Designing a nanobody against a DUF721 protein

A phenylalanine near the end of a helix marks the site on our target, a DUF721 domain-containing protein from a Saprospiraceae bacterium. Around it, nonpolar side chains mix with polar and charged ones. All structures and binding effects here, however believable, are computed predictions and not measurements.

Target sequence: MKKNNEQKLNEILAEFKNQKQLKSNLIKKDIMQAWENIFGDFIKSYTLELRYIDNTVIVKLNSSSLKKELMMNRQKILDQLRQRLPELKIHDIEIR

Starting nanobody: EVQLVESGGGLVQAGGSLRLSCVASGIGASLDYMAWYRQPPGNERDWVATIVGGFTGYADSVKGRFTVSRDNAKNTLYLQMNSLEPEDTATYYCWDILKDIWGQGTLVTVSS

Co-folded model of the target and the binder:
Amino acid sequence: MKKNNEQKLNEILAEFKNQKQLKSNLIKKDIMQAWENIFGDFIKSYTLELRYIDNTVIVKLNSSSLKKELMMNRQKILDQLRQRLPELKIHDIEIR
Amino acid sequence: EVQLVESGGGLVQAGGSLRLSCVASGIGASLDYMAWYRQPPGNERDWVATIVGGFTGYADSVKGRFTVSRDNAKNTLYLQMNSLEPEDTATYYCWDILKDIWGQGTLVTVSS
Repeated sequence: MKKNNEQKLNEILAEFKNQKQLKSNLIKKDIMQAWENIFGDFIKSYTLELRYIDNTVIVKLNSSSLKKELMMNRQKILDQLRQRLPELKIHDIEIR
Repeated sequence: EVQLVESGGGLVQAGGSLRLSCVASGIGASLDYMAWYRQPPGNERDWVATIVGGFTGYADSVKGRFTVSRDNAKNTLYLQMNSLEPEDTATYYCWDILKDIWGQGTLVTVSS
């Protein structure tokens, strides 16, 4: 039984959404690995979440003291991420 | 240019202690974000300890035995190594994280 045009469009839109989500997950994995390579394994236990939205890396930390420390060197940390991941063209980092 | 020079390595018996030093020099030298790594003979370079501002982190294999610290007046990073084991035998390197600069390394040999 052939699908109508509306069913085909819905399937195409669903597949596009799935491919976009997979790419986003792979990018997050690469950024997380670069993050750990910069600071060492201990940073894993402080990192609650990492997101990449609009060419901005967003890192959520579970320690306000560590957040304050890293924010003081935000630009240098951004430079290190750009050096390790030039293909992503990272514009900014937010440390929350 | 920033240079890092490690020292304090040598031969020590198991159970002994050593203190490694890493002296930073040159324009822009600082000790704010530093790490110690080690490379056992014939093996890859392994993370040992990190100091980031007031935060320190250690590899599980050295927790409770090794302590990283710094003396800003002497521009020197230290690694105090206690209760040394033969598995701690390696060349130890300091690393300036933000500048991506490594020292030359200092050899530590722990005999049984």

That phenylalanine is the target's F39. At the start, binder Y33 in CDR1 meets it, while framework W47 and CDR2's T50 rest against nearby target F42. Numbering is sequential along each chain, not an antibody scheme. Each trial makes replacements in the working design, the best nanobody so far, and is compared with it.

Trial 1. What happens with G53F/F55Y in CDR2, where G53 grazes target E69 and F55 lies against target Y46, S65 and L66? Result: The modelled interface deteriorates, and no reliable binding arrangement emerges. The new bulk at 53 or the hydroxyl at 55 may fit poorly. Neither is kept.

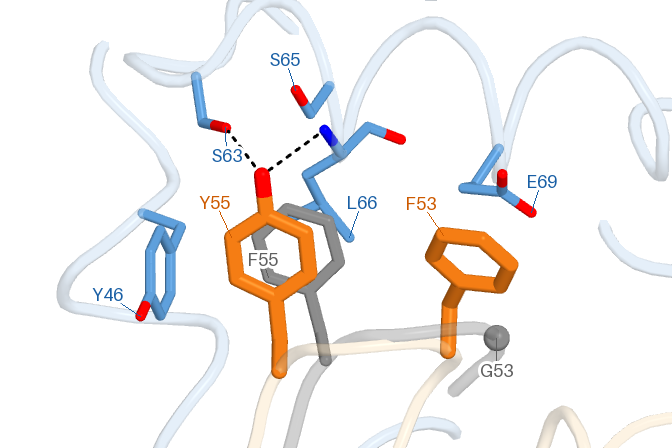
G53F/F55Y near target Y46, S65, L66 and E69, with old side chains gray, new ones orange and target residues blue. Dashes in these pictures mark polar contacts in a single prediction; the description keeps to bonds found in a majority of the models.

Trial 2. CDR3's L98 touches target N73 and K76, and its backbone hydrogen-bonds to Q80. What does L98F do? Result: It is predicted to strengthen binding and enters the working design. The ring keeps N73 and K76 and reaches F39 and I77, probably covering nonpolar surface that leucine misses. Binder Y33 meanwhile loses touch with F39, L70 and the E69 backbone.

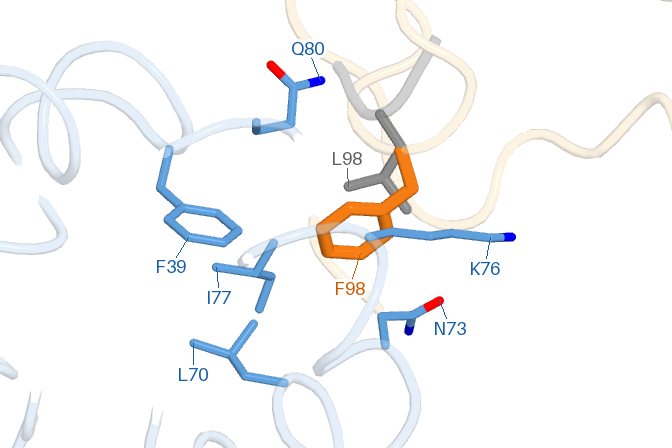
L98F among target F39, N73, K76 and I77.

Trial 3. Y33 now hydrogen-bonds to target E69, G57 in CDR2 brushes F42, and F98 contacts F39, N73, K76 and I77. How does Y33H/G57S/F98E fare? Result: The variant is predicted to bind far worse and is dropped. Its placement is uncertain, but a charge beside F39 and I77 is a plausible cost.

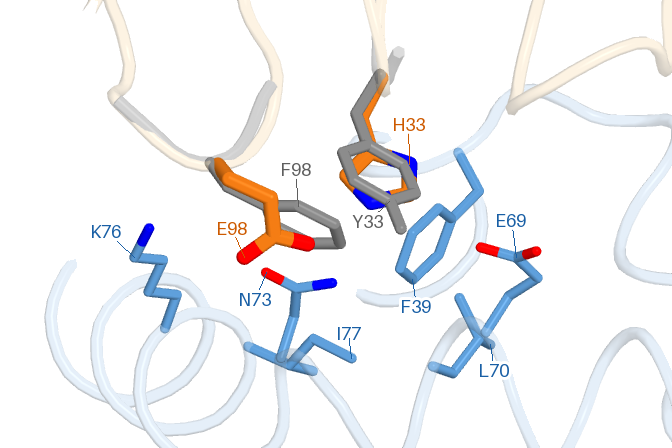
Y33H/F98E overlaid on the earlier pose, near target F39, E69 and I77.

Trial 4. What follows from F55S/T56Y, given that F55 meets target Y46, S65 and L66 while its CDR2 neighbor T56 skims F42? Result: The pair is predicted to diminish binding and is discarded. S55 hardly reaches S65 and L66, and Y56 still only skims F42. Binder V52 gains F39 and L66, and Y33 gains N73, apparently too little to offset the missing ring.

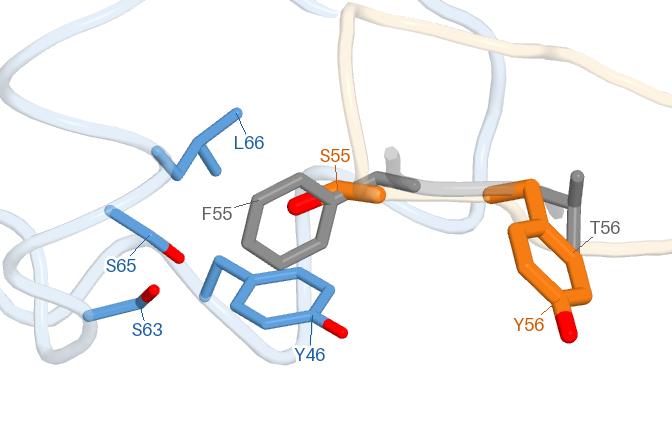
F55S/T56Y beside target Y46, S65 and L66.

Trial 5. G57 lightly touches target F42, and CDR3's D100 does the same to Q80 and Q83. What about G57N/D100L? Result: This is predicted to be strongly deleterious and is set aside. No dependable complex emerges, and such faint original contacts do not explain why.

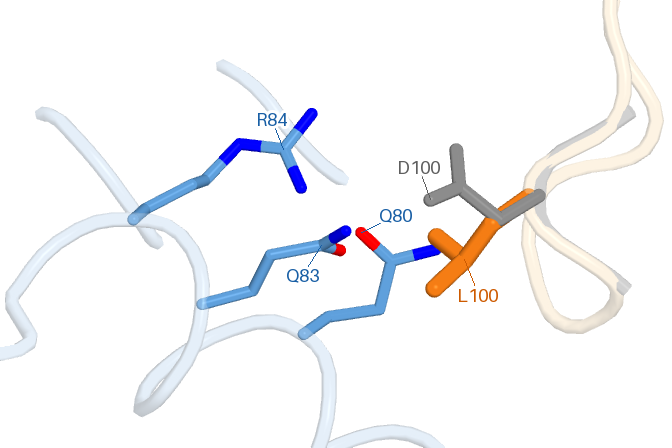
D100L overlaid on the earlier pose, near target Q80, Q83 and R84.

Trial 6. Y33 hydrogen-bonds to target E69, G54 in CDR2 has no lasting contact, and G57 brushes F42. Where does Y33F/G54S/G57P lead? Result: The modelled interface improves, and all three are carried forward. F33 settles against F39, L70 and N73, S54 hydrogen-bonds to E69 through both backbone and side chain, and P57 lies against F42 and Y46. Binder framework Y37 switches its hydrogen bonding from target N37 to D41, while T50 loses its bond to the F39 backbone. Serine may satisfy E69 while the rings cover nonpolar surface, though no replacement can be credited alone.

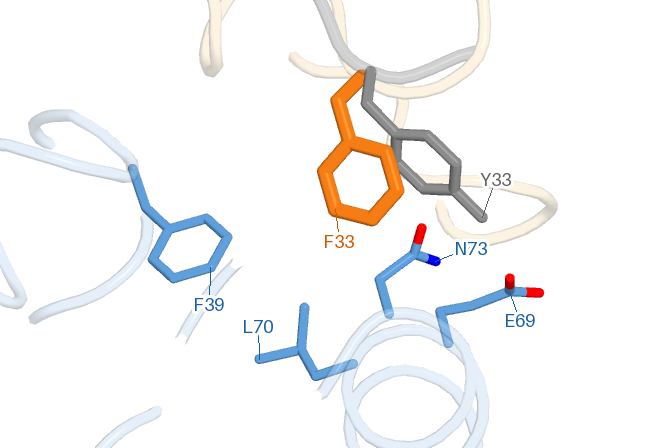
Y33F with target F39, E69, L70 and N73.

Trial 7. F55 now contacts target Y46, S63, S65 and L66. What is the effect of F55H? Result: It is predicted to weaken binding greatly, so F55 stays. Histidine still touches Y46 and L66 and even hydrogen-bonds to Y46 and S65, while binder Y37 loses a bond to D41. The new bonds probably cannot repay the cost of shielding a polar ring from water.

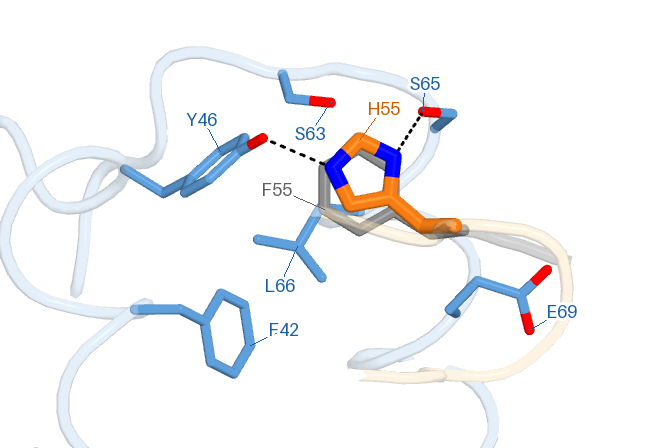
F55H near target Y46, S63, S65 and L66.

Trial 8. How does F33H/V52A compare, when F33 rests against target F39, L70 and N73, and CDR2's V52 against F42 and E69? Result: The modelled interface deteriorates sharply, and the working design stands. H33 trades F39 and L70 for hydrogen bonds to E69 and N73, A52 scarcely reaches E69, and binder S54 loses its bonds to E69. Lost nonpolar contact at 33 is a likely contributor.

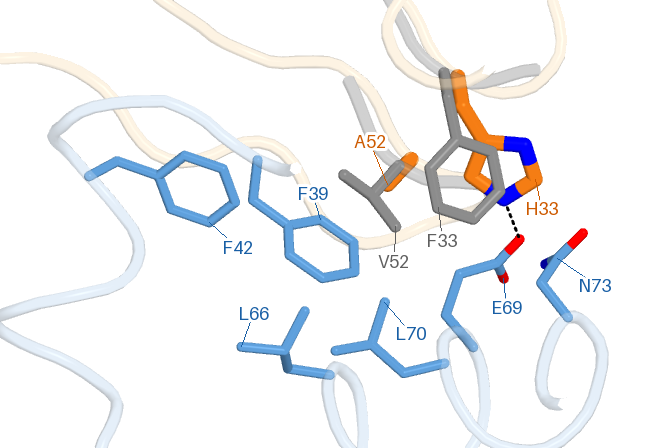
F33H/V52A around target F39, F42, E69 and L70.

Trial 9. F33 and F98 both meet target F39, F98 also reaches I38, K76 and I77, and P57 covers F42 and Y46. What comes of F33H/P57S/F98R? Result: The set is predicted to diminish binding severely and is not adopted. The model cannot place it with confidence. Three nonpolar contacts turn polar at once, and arginine may also be repelled by K76.

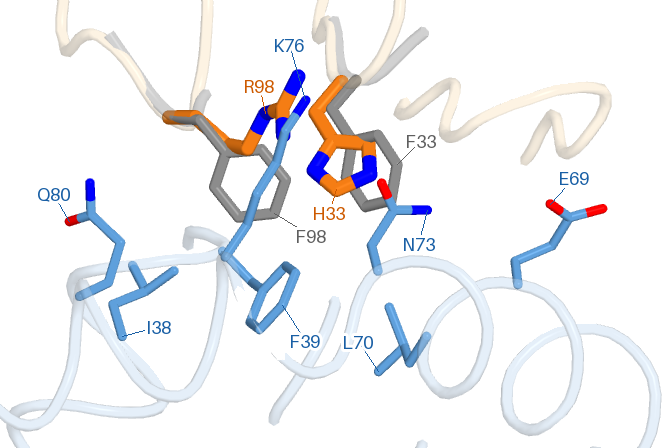
F33H/F98R overlaid on the earlier pose, near target F39, L70 and K76.

Trial 10. In CDR3, W95 touches target F39 and G40, while F98 spans I38, F39, K76 and I77. What does W95S/F98E bring? Result: This variant is predicted to bind much worse, has no trustworthy placement and is dropped. Glutamate might pair with K76, but removing two rings from around F39 probably costs more.

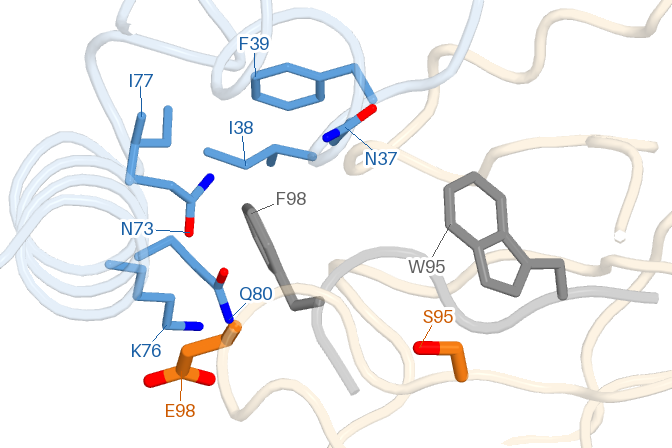
W95S/F98E near target I38, F39, K76 and I77.

Trial 11. V52 contacts target F42 and E69, whereas CDR3's K99 has no steady partner. What happens with V52A/K99N? Result: The pair is predicted to boost binding and joins the working design. A52 just brushes L66 and E69, N99 stays free, and binder F33 gains E69. A smaller residue at 52 may let its neighbors settle, but the contacts offer no clear explanation. Since V52A also appears in trial 8, F33H looks the likelier culprit there.

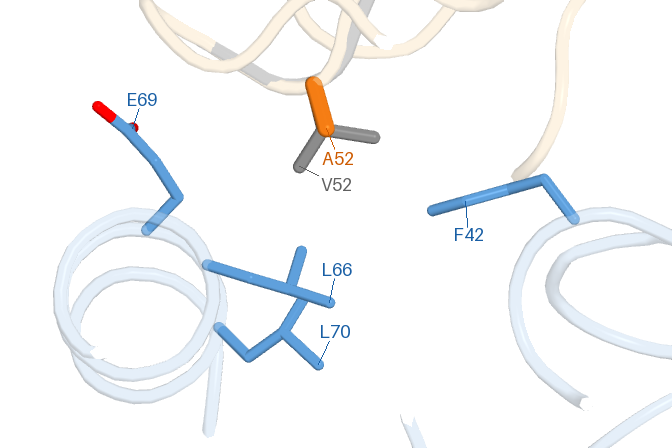
V52A beside target F42, L66, E69 and L70.

Trial 12. T56 now makes no sustained contact with the target. What does T56I do? Result: It is predicted to be neutral and is not retained. Isoleucine finds no partner either, so its added nonpolar surface presumably goes unused.

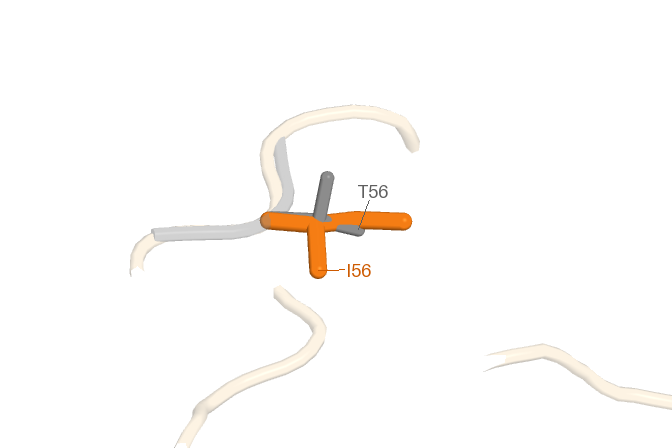
T56I, with no target residue close enough to draw.

Trial 13. F33 meets target F39, E69, L70 and N73, A52 grazes L66 and E69, and F55 spans F42, Y46, S63, S65 and L66. How does F33R/A52R/F55R fare? Result: It is predicted to be highly deleterious and is discarded, with no convincing complex. Although E69 offers an opposite charge, long, charged side chains probably suit the surrounding nonpolar surface poorly.

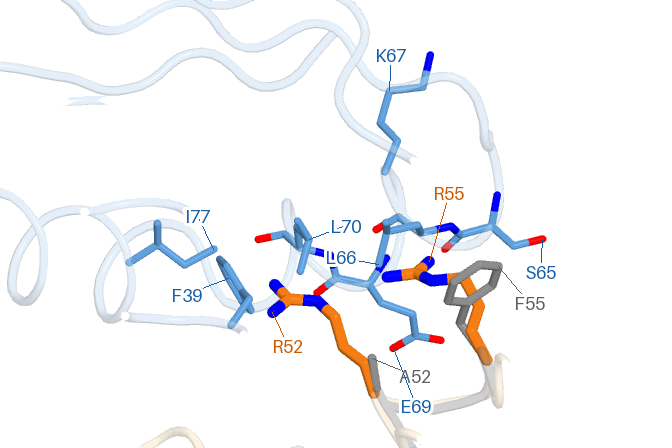
A52R/F55R overlaid on the earlier pose, near target L66, K67, E69 and L70.

Trial 14. Neither CDR1's A29 nor T56 holds a contact with the target. What follows from A29S/T56I? Result: The modelled interface is essentially unchanged, as the working design remains. Neither new side chain engages the target, which likely explains the indifference.

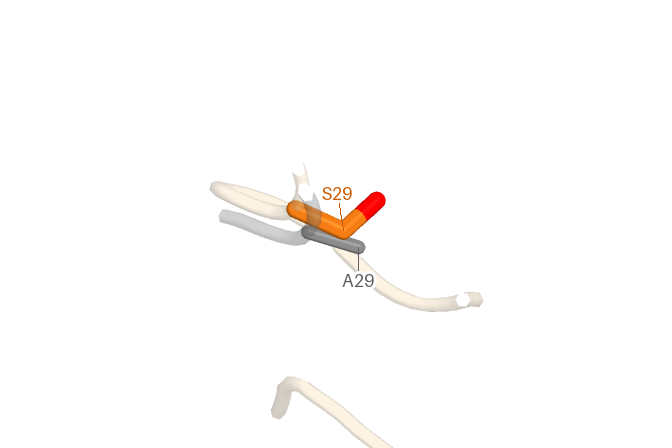
A29S, with no target residue near enough to show.

Trial 15. F55 covers the target patch around F42, Y46 and L66, W95 meets F39 and G40, and D100 brushes R84. Where does F55I/W95F/D100W lead? Result: Together they are predicted to weaken binding substantially, and none is kept. I55 retains Y46, S65 and L66 but loses F42 and S63, F95 holds no steady contact, and binder P57 leaves Y46. W100 lies against R84 and binder I97 gains I38, apparently too little to make up for smaller side chains at 55 and 95.

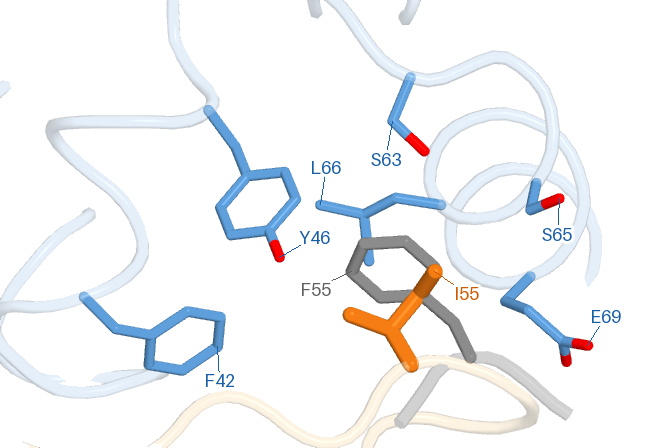
F55I among target F42, Y46, S65 and L66.

Trial 16. S30 in CDR1 has no stable partner on the target. What about S30N? Result: It is predicted to bind about equally well, so S30 stays. Asparagine forms no lasting contact either, and presumably faces water.

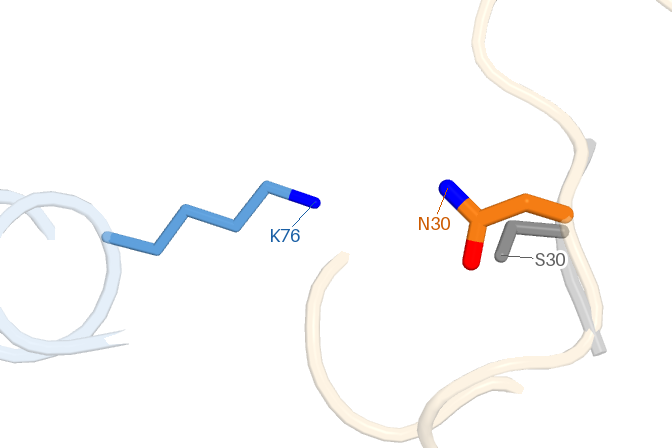
S30N with target K76.

The best design overall comes from trial 11 and carries Y33F/V52A/G54S/G57P/L98F/K99N. It is predicted to bind far better than the starting nanobody, with a confidently modelled interface.

Final nanobody: EVQLVESGGGLVQAGGSLRLSCVASGIGASLDFMAWYRQPPGNERDWVATIAGSFTPYADSVKGRFTVSRDNAKNTLYLQMNSLEPEDTATYYCWDIFNDIWGQGTLVTVSS

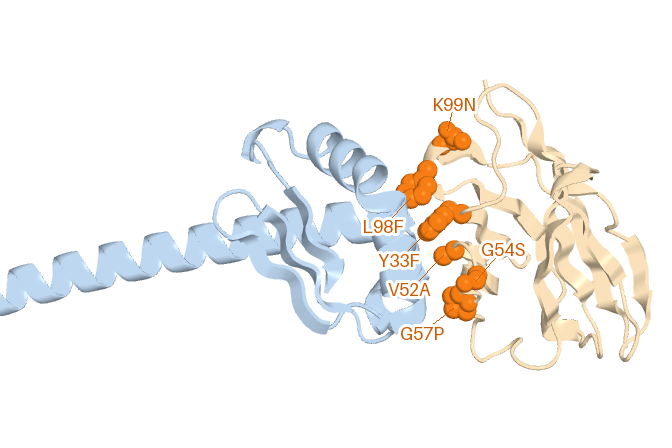
The final complex, with the target pale blue, the binder pale orange and side chains differing from the start as orange spheres.

What does this target want? The predictions favor nonpolar cover for two patches. Around target F39, L70 and I77, that means phenylalanines at binder positions 33 and 98, supported by W95 and I97. Around target F42, Y46 and L66, it means phenylalanine at 55, alongside P57, W47 and T50. Single replacements support F98 and F55 most directly, while the evidence for 33, 57 and 95 comes from combinations. Hydrogen bonds belong beside these patches, from binder S54 to target E69 and binder Y37 to target D41. Position 52 can be small, and the replacements tried at 29, 30 and 56 offer no predicted gain. Avoid polar or charged side chains in place of the contacting rings, even when they promise new hydrogen bonds.